Antibody Fv variants against a Bacillaceae DUF1878 domain-containing protein

Target, the DUF1878 domain-containing protein: METIEERVERLEFYNELTVKSIDLSAYPFYALIMENKLTEEEMQETEELCTRLAKKYEVMQEEGFVHYTALLIEFAGMLTPKLKPRQAIMALRDQDLFLPLMKKLYELSLTYE

Starting Fv, numbered sequentially along each chain: VH: QVQLQESGPGLVKPSETLSLTCTVSGFDDDILLIHWVRQAPGKGLEWLGVISTLGPKAYNTPFTSRLTISVDTSKNQFSLKLSSVTAADTAVYYCARLWYGYFDHWGQGTLVTVSS VL: EIVLTQSPDFQSVTPKEKVTITCRASQSIGRNLHWYQQKPDQSPKLLIKHASTLVSGIPSRFSGSGSGTDFTLTINSLEAEDAATYYCQQHRNSRTTFGQGTKLEIK

The two are predicted to dock like this:
Amino acid sequence: METIEERVERLEFYNELTVKSIDLSAYPFYALIMENKLTEEEMQETEELCTRLAKKYEVMQEEGFVHYTALLIEFAGMLTPKLKPRQAIMALRDQDLFLPLMKKLYELSLTYE
Amino acid sequence: QVQLQESGPGLVKPSETLSLTCTVSGFDDDILLIHWVRQAPGKGLEWLGVISTLGPKAYNTPFTSRLTISVDTSKNQFSLKLSSVTAADTAVYYCARLWYGYFDHWGQGTLVTVSS
Amino acid sequence: EIVLTQSPDFQSVTPKEKVTITCRASQSIGRNLHWYQQKPDQSPKLLIKHASTLVSGIPSRFSGSGSGTDFTLTINSLEAEDAATYYCQQHRNSRTTFGQGTKLEIK
Repeated sequence: METIEERVERLEFYNELTVKSIDLSAYPFYALIMENKLTEEEMQETEELCTRLAKKYEVMQEEGFVHYTALLIEFAGMLTPKLKPRQAIMALRDQDLFLPLMKKLYELSLTYE
Repeated sequence: QVQLQESGPGLVKPSETLSLTCTVSGFDDDILLIHWVRQAPGKGLEWLGVISTLGPKAYNTPFTSRLTISVDTSKNQFSLKLSSVTAADTAVYYCARLWYGYFDHWGQGTLVTVSS
Repeated sequence: EIVLTQSPDFQSVTPKEKVTITCRASQSIGRNLHWYQQKPDQSPKLLIKHASTLVSGIPSRFSGSGSGTDFTLTINSLEAEDAATYYCQQHRNSRTTFGQGTKLEIK
């Protein structure tokens, strides 16, 4: 019968094999989560933030807004302290997650030096 | 080691411009959000606005015509200017860092009195 | 704009009693409601973050609860040092608002 320690060791080994089998350069956001040890709840919280802001961005575009700096302020202010805002934006964009929003946030992060 | 400190004149004449500086140190963020909050004597906290180290900013609606918030990243300094002041602008002015939705660090505050 | 309304505005309380302060948001803010204590001539001090998470170093007699629009700060056994003004705060849509404050005094 497998102990808890033996089960963890087996799962860690399988995870190592899995990581070796994939190209993590295609998944920079998942790499960022693992590097910074985000919990599932923190990842979900980040995704919920992005979902809310993506919806707000869509509404703002439909209503004819031309200035979107509020989105960057909200993202940076509400993001988990385990992630740096600009780093998270780049990782999400490069993994094609919330892409219209992340492209806009990245553009905004460059414009105001 | 994180520090915020407000500075500026303690007395400003009516109709003139109030100018304050917040000096910031000890932060290791790629984007830093600094807020200005004031408190009139005996009154509650009133949010004025926010600026990021990258320049994006937002103002509380009643202040949009009078308030300018700016940043000089080379000096780690954030500035507030409030034009056309009246006695109603007499308050303690704070700068504070917002992080994860809350203010984790506050300056000690500086009192500005508007008096003839 | 999200408005935070605290209740009561003022309360005179006896030591060792339980004190409850409420904060109501004009629209849902999830768990993104934070509580501060402010003593005279001092900056606000964070007590509770994200509705219910006690900040390190804050006495366990303080607790928070709620989500959505209705939030509560509780002091289970009031001490003399707890006489202060208490504020709730939220940040959303690049804007921050505070409740109007609740002043607690010791009888």

All structures and binding changes here are computed predictions rather than measurements.

1. Heavy-chain alanine 58 to valine is paired with light-chain serine 94 to glycine. Ala58 grazes target Ile73, while Ser94 rests on target Ala70 and Ile73 and hydrogen-bonds through its backbone to Glu74. In a word, predicted binding is better, and this becomes the working design. Val58 reaches target Ala70 and Gly94 keeps the backbone bond. Valine's larger nonpolar surface may help, but neither substitution is tested alone.

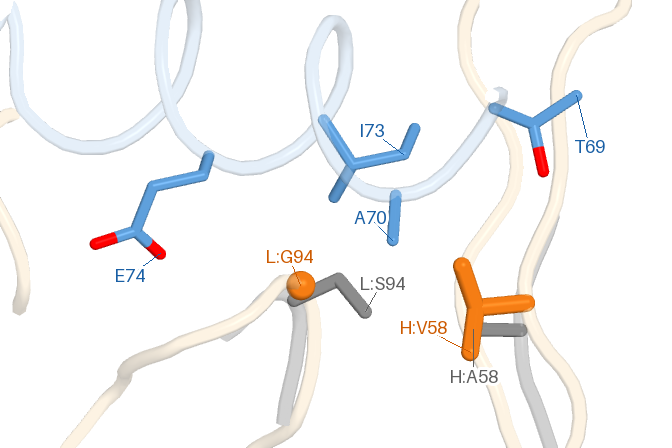
Light-chain serine 94 to glycine and heavy-chain alanine 58 to valine near target Ala70, Ile73 and Glu74, with old side chains gray, new ones orange and target residues blue. Dashes in these pictures mark polar contacts in a single prediction; only those that persist from model to model count as bonds in the text.

2. Heavy-chain leucine 33 to isoleucine alters a residue lying against target Ile73 and Ala76. All told, the variant is predicted to bind more weakly and is dropped. Ile33 keeps both contacts, but heavy-chain Asp30 loses contacts at target Pro85, Arg86 and Gln87. Branching nearer the backbone may shift the loop.

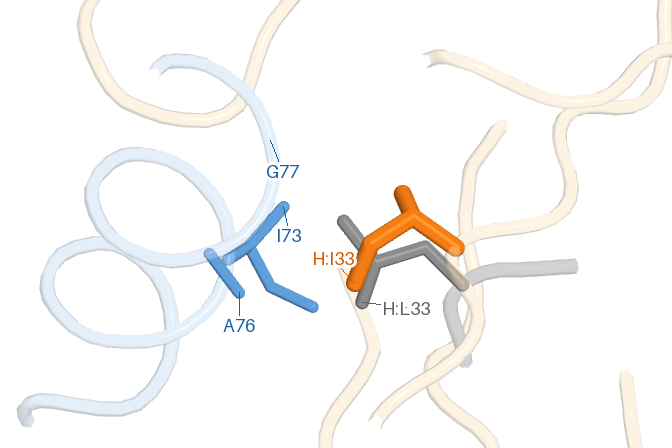
Heavy-chain leucine 33 to isoleucine beside target Ile73, Ala76 and Gly77.

3. This step makes two heavy-chain substitutions, isoleucine 31 to leucine and leucine 33 to arginine. Ile31 touches target Ala76, Pro85 and Arg86, and Leu33 touches target Ile73 and Ala76. The predicted outcome is a large decline, and neither is kept. The complex cannot be modelled reliably, but placing a charge on a nonpolar patch is a plausible cost.

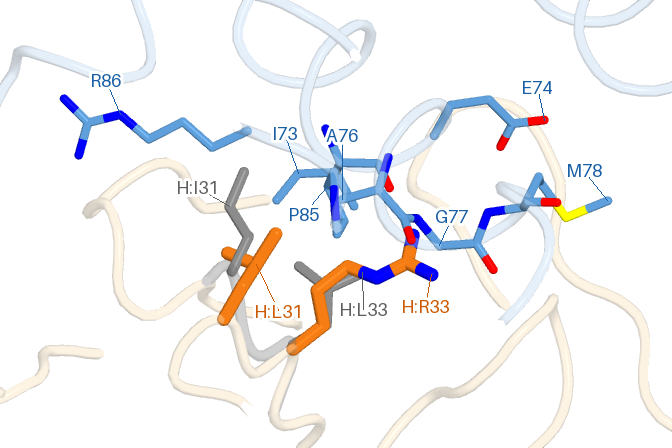
Heavy-chain isoleucine 31 to leucine and leucine 33 to arginine, overlaid on the earlier pose near target Ile73, Ala76 and Pro85.

4. Heavy-chain aspartate 30 to threonine comes with heavy-chain leucine 98 to arginine. Asp30 lies against target Lys84, Pro85 and Arg86 and hydrogen-bonds to the backbone of Arg86 and Gln87. Leu98 covers target Gly77. Taken together, the substitutions appear to strongly disfavor modelled binding and are discarded. No trustworthy pose emerges, though lost hydrogen bonds or a crowded arginine could be responsible.

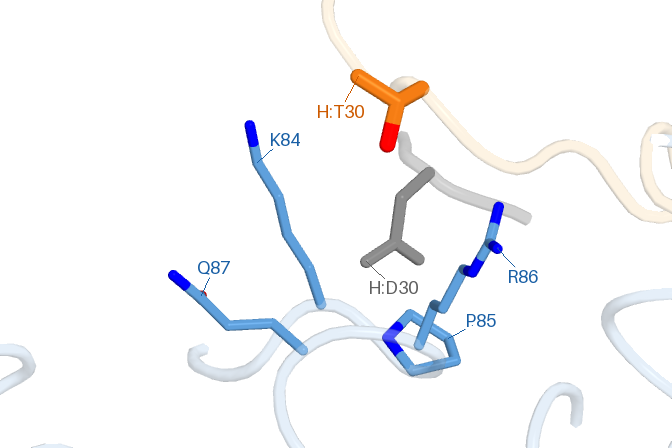
Heavy-chain aspartate 30 to threonine, overlaid on the earlier pose near target Lys84 through Gln87.

5. Heavy-chain glycine 101 to tyrosine accompanies light-chain arginine 92 to tryptophan. Gly101 shares a backbone hydrogen bond with target Gly77, and Arg92 sits against the similarly charged target Arg52. The variant is predicted to bind far more loosely than the working design, which stays. Its placement is too uncertain to show which aromatic ring is the problem.

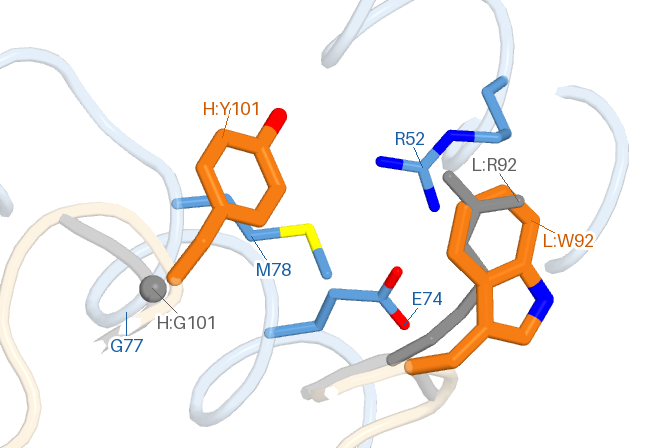
Light-chain arginine 92 to tryptophan and heavy-chain glycine 101 to tyrosine near target Arg52, Gly77 and Met78.

6. The heavy-chain substitutions here are aspartate 30 to proline and glycine 55 to alanine. Asp30 contacts target Lys84 through Gln87, while Gly55 only brushes target Tyr112. In short, predicted binding is much worse, and both are dropped. There is no dependable pose. Proline cannot make aspartate's side-chain hydrogen bonds, and either substitution might strain its loop.

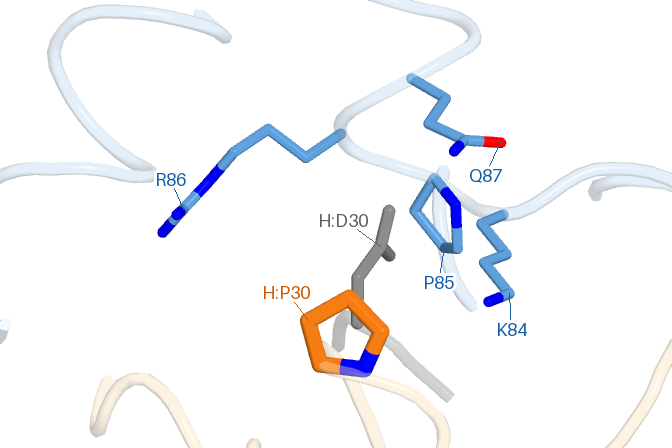
Heavy-chain aspartate 30 to proline beside target Lys84 through Gln87.

7. Light-chain histidine 91 to phenylalanine changes a ring that touches target Met78. All told, the variant is predicted to bind more strongly and becomes the working design. Phe91 contacts target Ile73, Glu74 and Gly77 as well as Met78. The larger, less polar ring probably fits this mostly nonpolar helix face better.

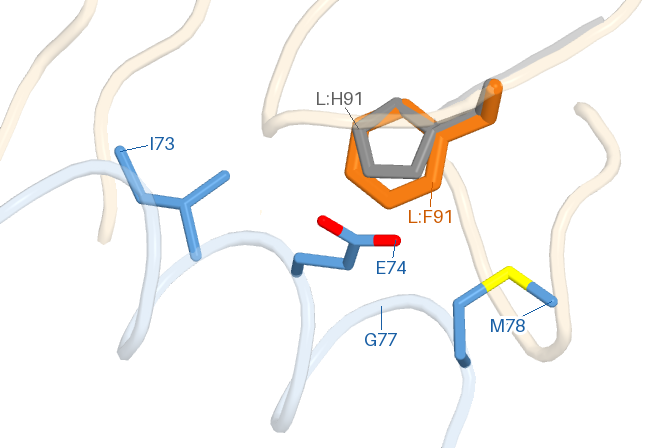
Light-chain histidine 91 to phenylalanine beside target Ile73, Glu74, Gly77 and Met78.

8. Heavy-chain tyrosine 100 to glycine replaces a residue that lies against target Glu45, Leu79, Thr80 and Pro81 and hydrogen-bonds to Glu45 and Gly77. The computed outcome for binding is a decline, so tyrosine stays. Gly100 retains only the backbone bond to target Gly77, which suggests that the ring and its hydroxyl supply useful contacts.

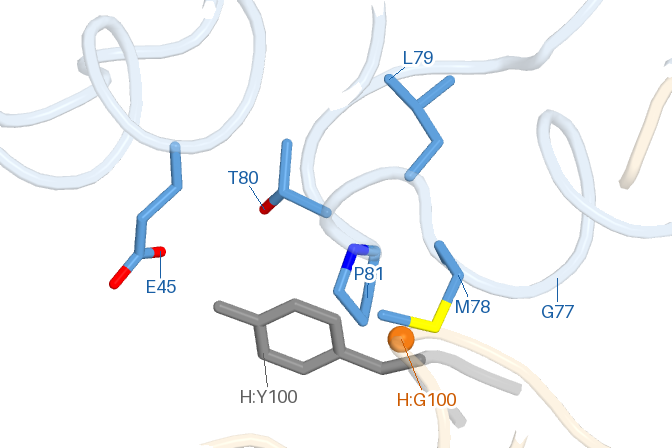
Heavy-chain tyrosine 100 to glycine near target Glu45 and Gly77 through Pro81.

9. Heavy-chain leucine 33 to isoleucine is combined with light-chain glycine 94 to asparagine. Leu33 rests on target Ile73 and Ala76, and Gly94 now only skims target Ala70, Ile73 and Glu74. As a pair, they appear to strongly disfavor predicted binding and are set aside. Ile33 keeps its partners, and Asn94 touches target Ala70 and makes a backbone bond to Glu74, but heavy-chain Asp30 again loses contacts. The drop exceeds that of step 2, hinting that asparagine adds a cost its contacts do not explain.

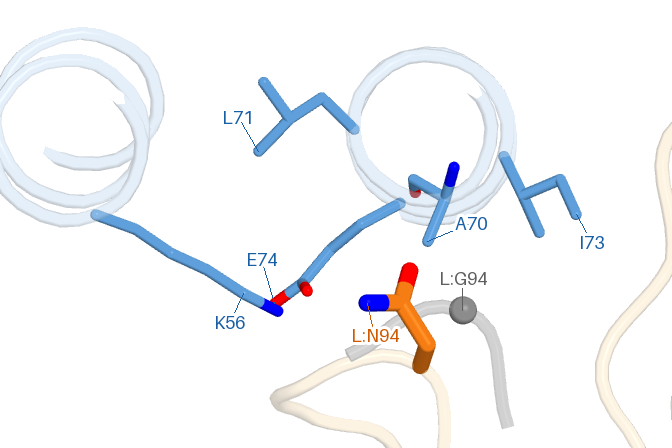
Light-chain glycine 94 to asparagine near target Ala70, Ile73 and Glu74.

10. Heavy-chain aspartate 28 to arginine joins heavy-chain tyrosine 100 to threonine. Asp28 forms a salt bridge and a backbone hydrogen bond with target Lys84, while Tyr100 contacts target Glu45, Gly77 and Leu79 through Pro81. Binding is expected to be looser than in the working design, which stays. Arg28 hardly reaches target Lys84, and Thr100 loses target Glu45 and Leu79. The charge reversal and the smaller side chain could both contribute.

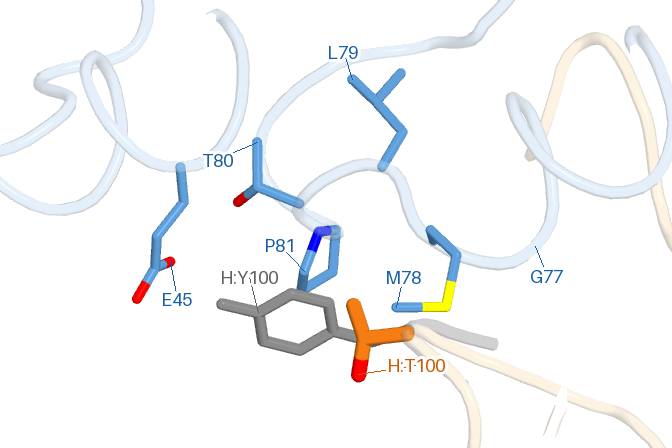
Heavy-chain tyrosine 100 to threonine near target Glu45, Leu79, Thr80 and Pro81.

11. This step tries heavy-chain tryptophan 99 to methionine and heavy-chain glycine 101 to tryptophan. Trp99 leans on target Pro81, and Gly101 bonds to the backbone of target Gly77. In a word, the prediction is neutral, and neither is adopted. Both contacts persist. Trp101 also touches target Met78 and hydrogen-bonds to its backbone, while light-chain Asn32 loses that residue, so gains and losses may cancel. Position 101 can apparently accept a large ring in this setting.

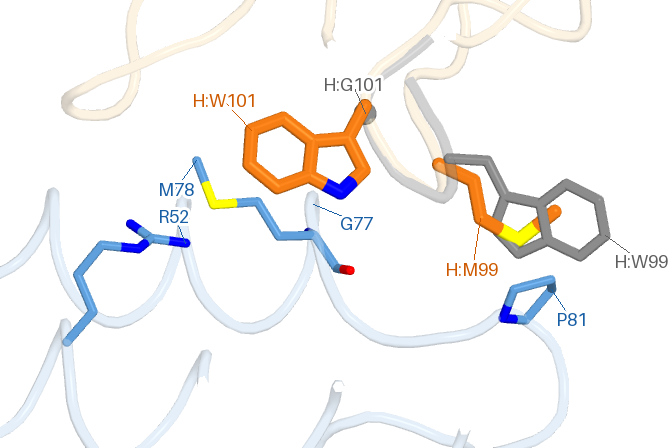
Heavy-chain glycine 101 to tryptophan and tryptophan 99 to methionine near target Gly77, Met78 and Pro81.

12. Heavy-chain tryptophan 99 to tyrosine is paired with light-chain asparagine 93 to aspartate. Trp99 touches target Pro81, and Asn93 hydrogen-bonds to target Lys56 and, through its backbone, Glu74. All told, predicted binding is about the same, and the working design stands. Tyr99 still meets target Pro81. Asp93 forms a salt bridge with target Lys56, but repulsion from nearby Glu74 may offset it.

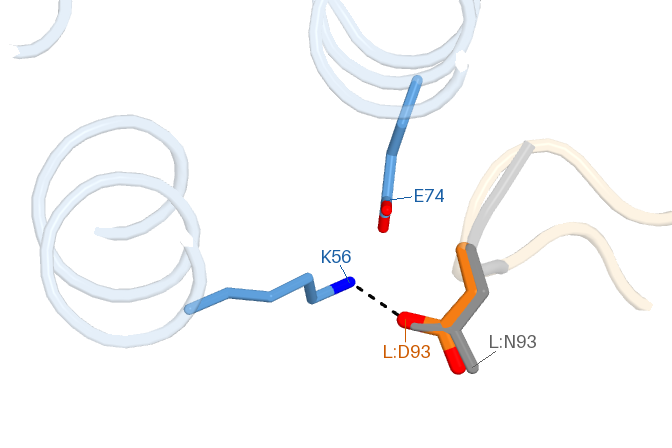
Light-chain asparagine 93 to aspartate beside target Lys56 and Glu74.

13. The light-chain substitutions here are phenylalanine 91 to lysine and asparagine 93 to histidine. Phe91 covers target Ile73, Glu74, Gly77 and Met78, and Asn93 bonds to target Lys56 and Glu74. The modelled outcome is a steep decline, and neither is kept. Lys91 gains a salt bridge to target Glu74 and a bond to the Ile73 backbone, while His93 loses target Lys56. The new polar contacts probably cannot repay the lost ring, the lost bond and the burial of a charge.

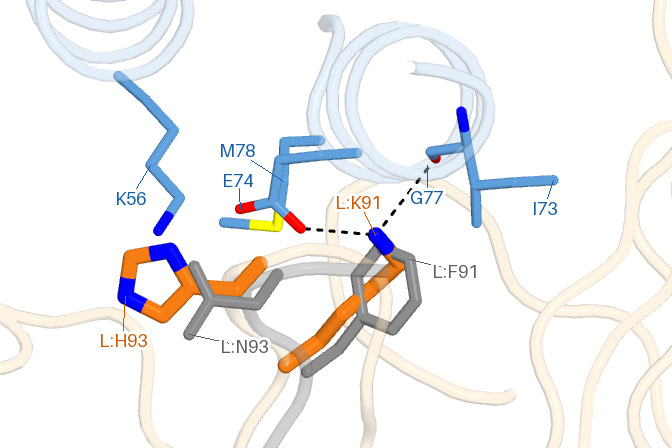
Light-chain phenylalanine 91 to lysine and asparagine 93 to histidine near target Lys56, Glu74 and Met78.

14. Heavy-chain threonine 53 to asparagine comes with heavy-chain proline 56 to leucine. Thr53 has no consistent target contact, and Pro56 touches target Thr69 and Leu72. Taken together, they appear to favor computed binding, and both enter the working design. Leu56 extends to target Leu108 and Thr111, and heavy-chain Ile31 picks up target Leu72. Asn53 still lacks a stable contact, so leucine's reach is the likelier cause, though it is not tested alone.

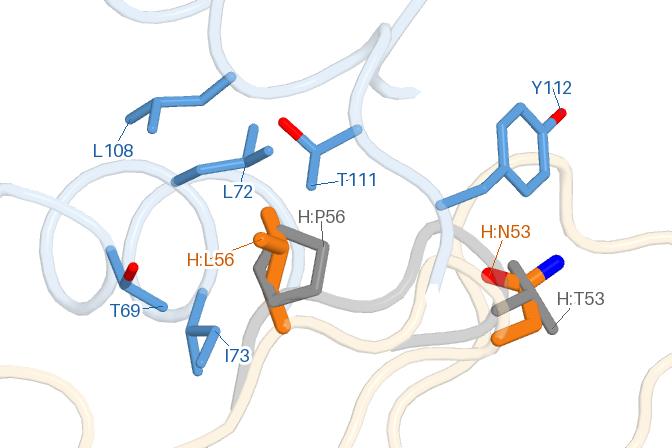
Heavy-chain proline 56 to leucine and threonine 53 to asparagine near target Thr69, Leu72, Leu108 and Thr111.

15. Heavy-chain lysine 57 to proline accompanies light-chain arginine 92 to histidine. Lys57 grazes target Thr69 and Ile73, and Arg92 lies against target Arg52. Predicted binding is on par with the working design, which stays. His92 removes the close pairing of positive charges, but the heavy-chain Asp28 salt bridge and the light-chain Asn93 bond to target Lys56 also disappear, perhaps cancelling any benefit.

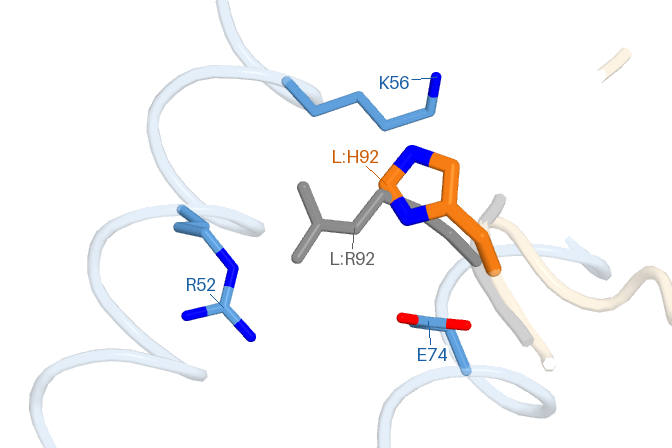
Light-chain arginine 92 to histidine near target Arg52, Lys56 and Glu74.

16. Heavy-chain lysine 57 to threonine is combined with light-chain asparagine 93 to aspartate. Lys57 brushes target Thr69 and Ile73, and Asn93 bonds to target Lys56 and Glu74. In a word, the predicted effect is neutral, and neither is adopted. Thr57 remains peripheral, and Asp93 again seems to balance attraction to target Lys56 against repulsion from Glu74.

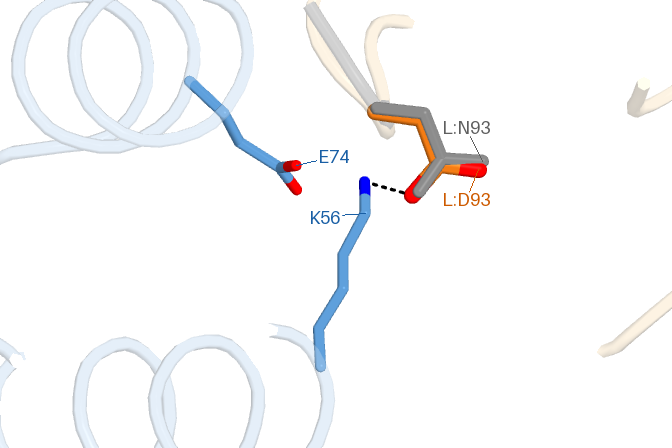
Light-chain asparagine 93 to aspartate near target Lys56 and Glu74.

The best design is that of step 14, which is predicted to bind far better than the start. It carries heavy-chain Asn53, Leu56 and Val58 and light-chain Phe91 and Gly94.

Final sequence: VH: QVQLQESGPGLVKPSETLSLTCTVSGFDDDILLIHWVRQAPGKGLEWLGVISNLGLKVYNTPFTSRLTISVDTSKNQFSLKLSSVTAADTAVYYCARLWYGYFDHWGQGTLVTVSS VL: EIVLTQSPDFQSVTPKEKVTITCRASQSIGRNLHWYQQKPDQSPKLLIKHASTLVSGIPSRFSGSGSGTDFTLTINSLEAEDAATYYCQQFRNGRTTFGQGTKLEIK

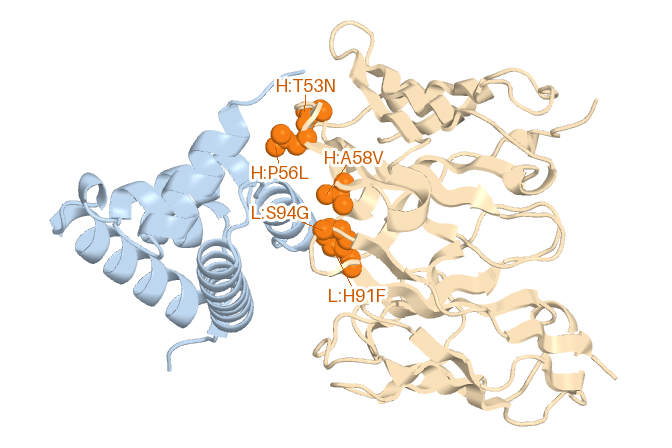
The final complex, with the target pale blue, the binder pale orange and side chains that differ from the start as orange spheres.

The predictions favor nonpolar side chains along the target helix from Thr69 to Met78. Light-chain Phe91 is the clearest case, alongside heavy-chain Leu33 and, less certainly, Leu56 and Val58. Around that patch, they favor heavy-chain Tyr100 against target Glu45 and Leu79 through Pro81, and probably acidic residues at heavy-chain 28 and 30, facing target Lys84 and Arg86.

Heavy-chain 57, 99 and 101 and light-chain 92 and 93 accept some paired substitutions without predicted gain. The predictions disfavor isoleucine at heavy-chain 33 and a small residue at heavy-chain 100. Paired substitutions also argue against replacing heavy-chain Asp30, using asparagine at light-chain 94, or placing a positive charge at heavy-chain 28, 33 or 98 or light-chain 91.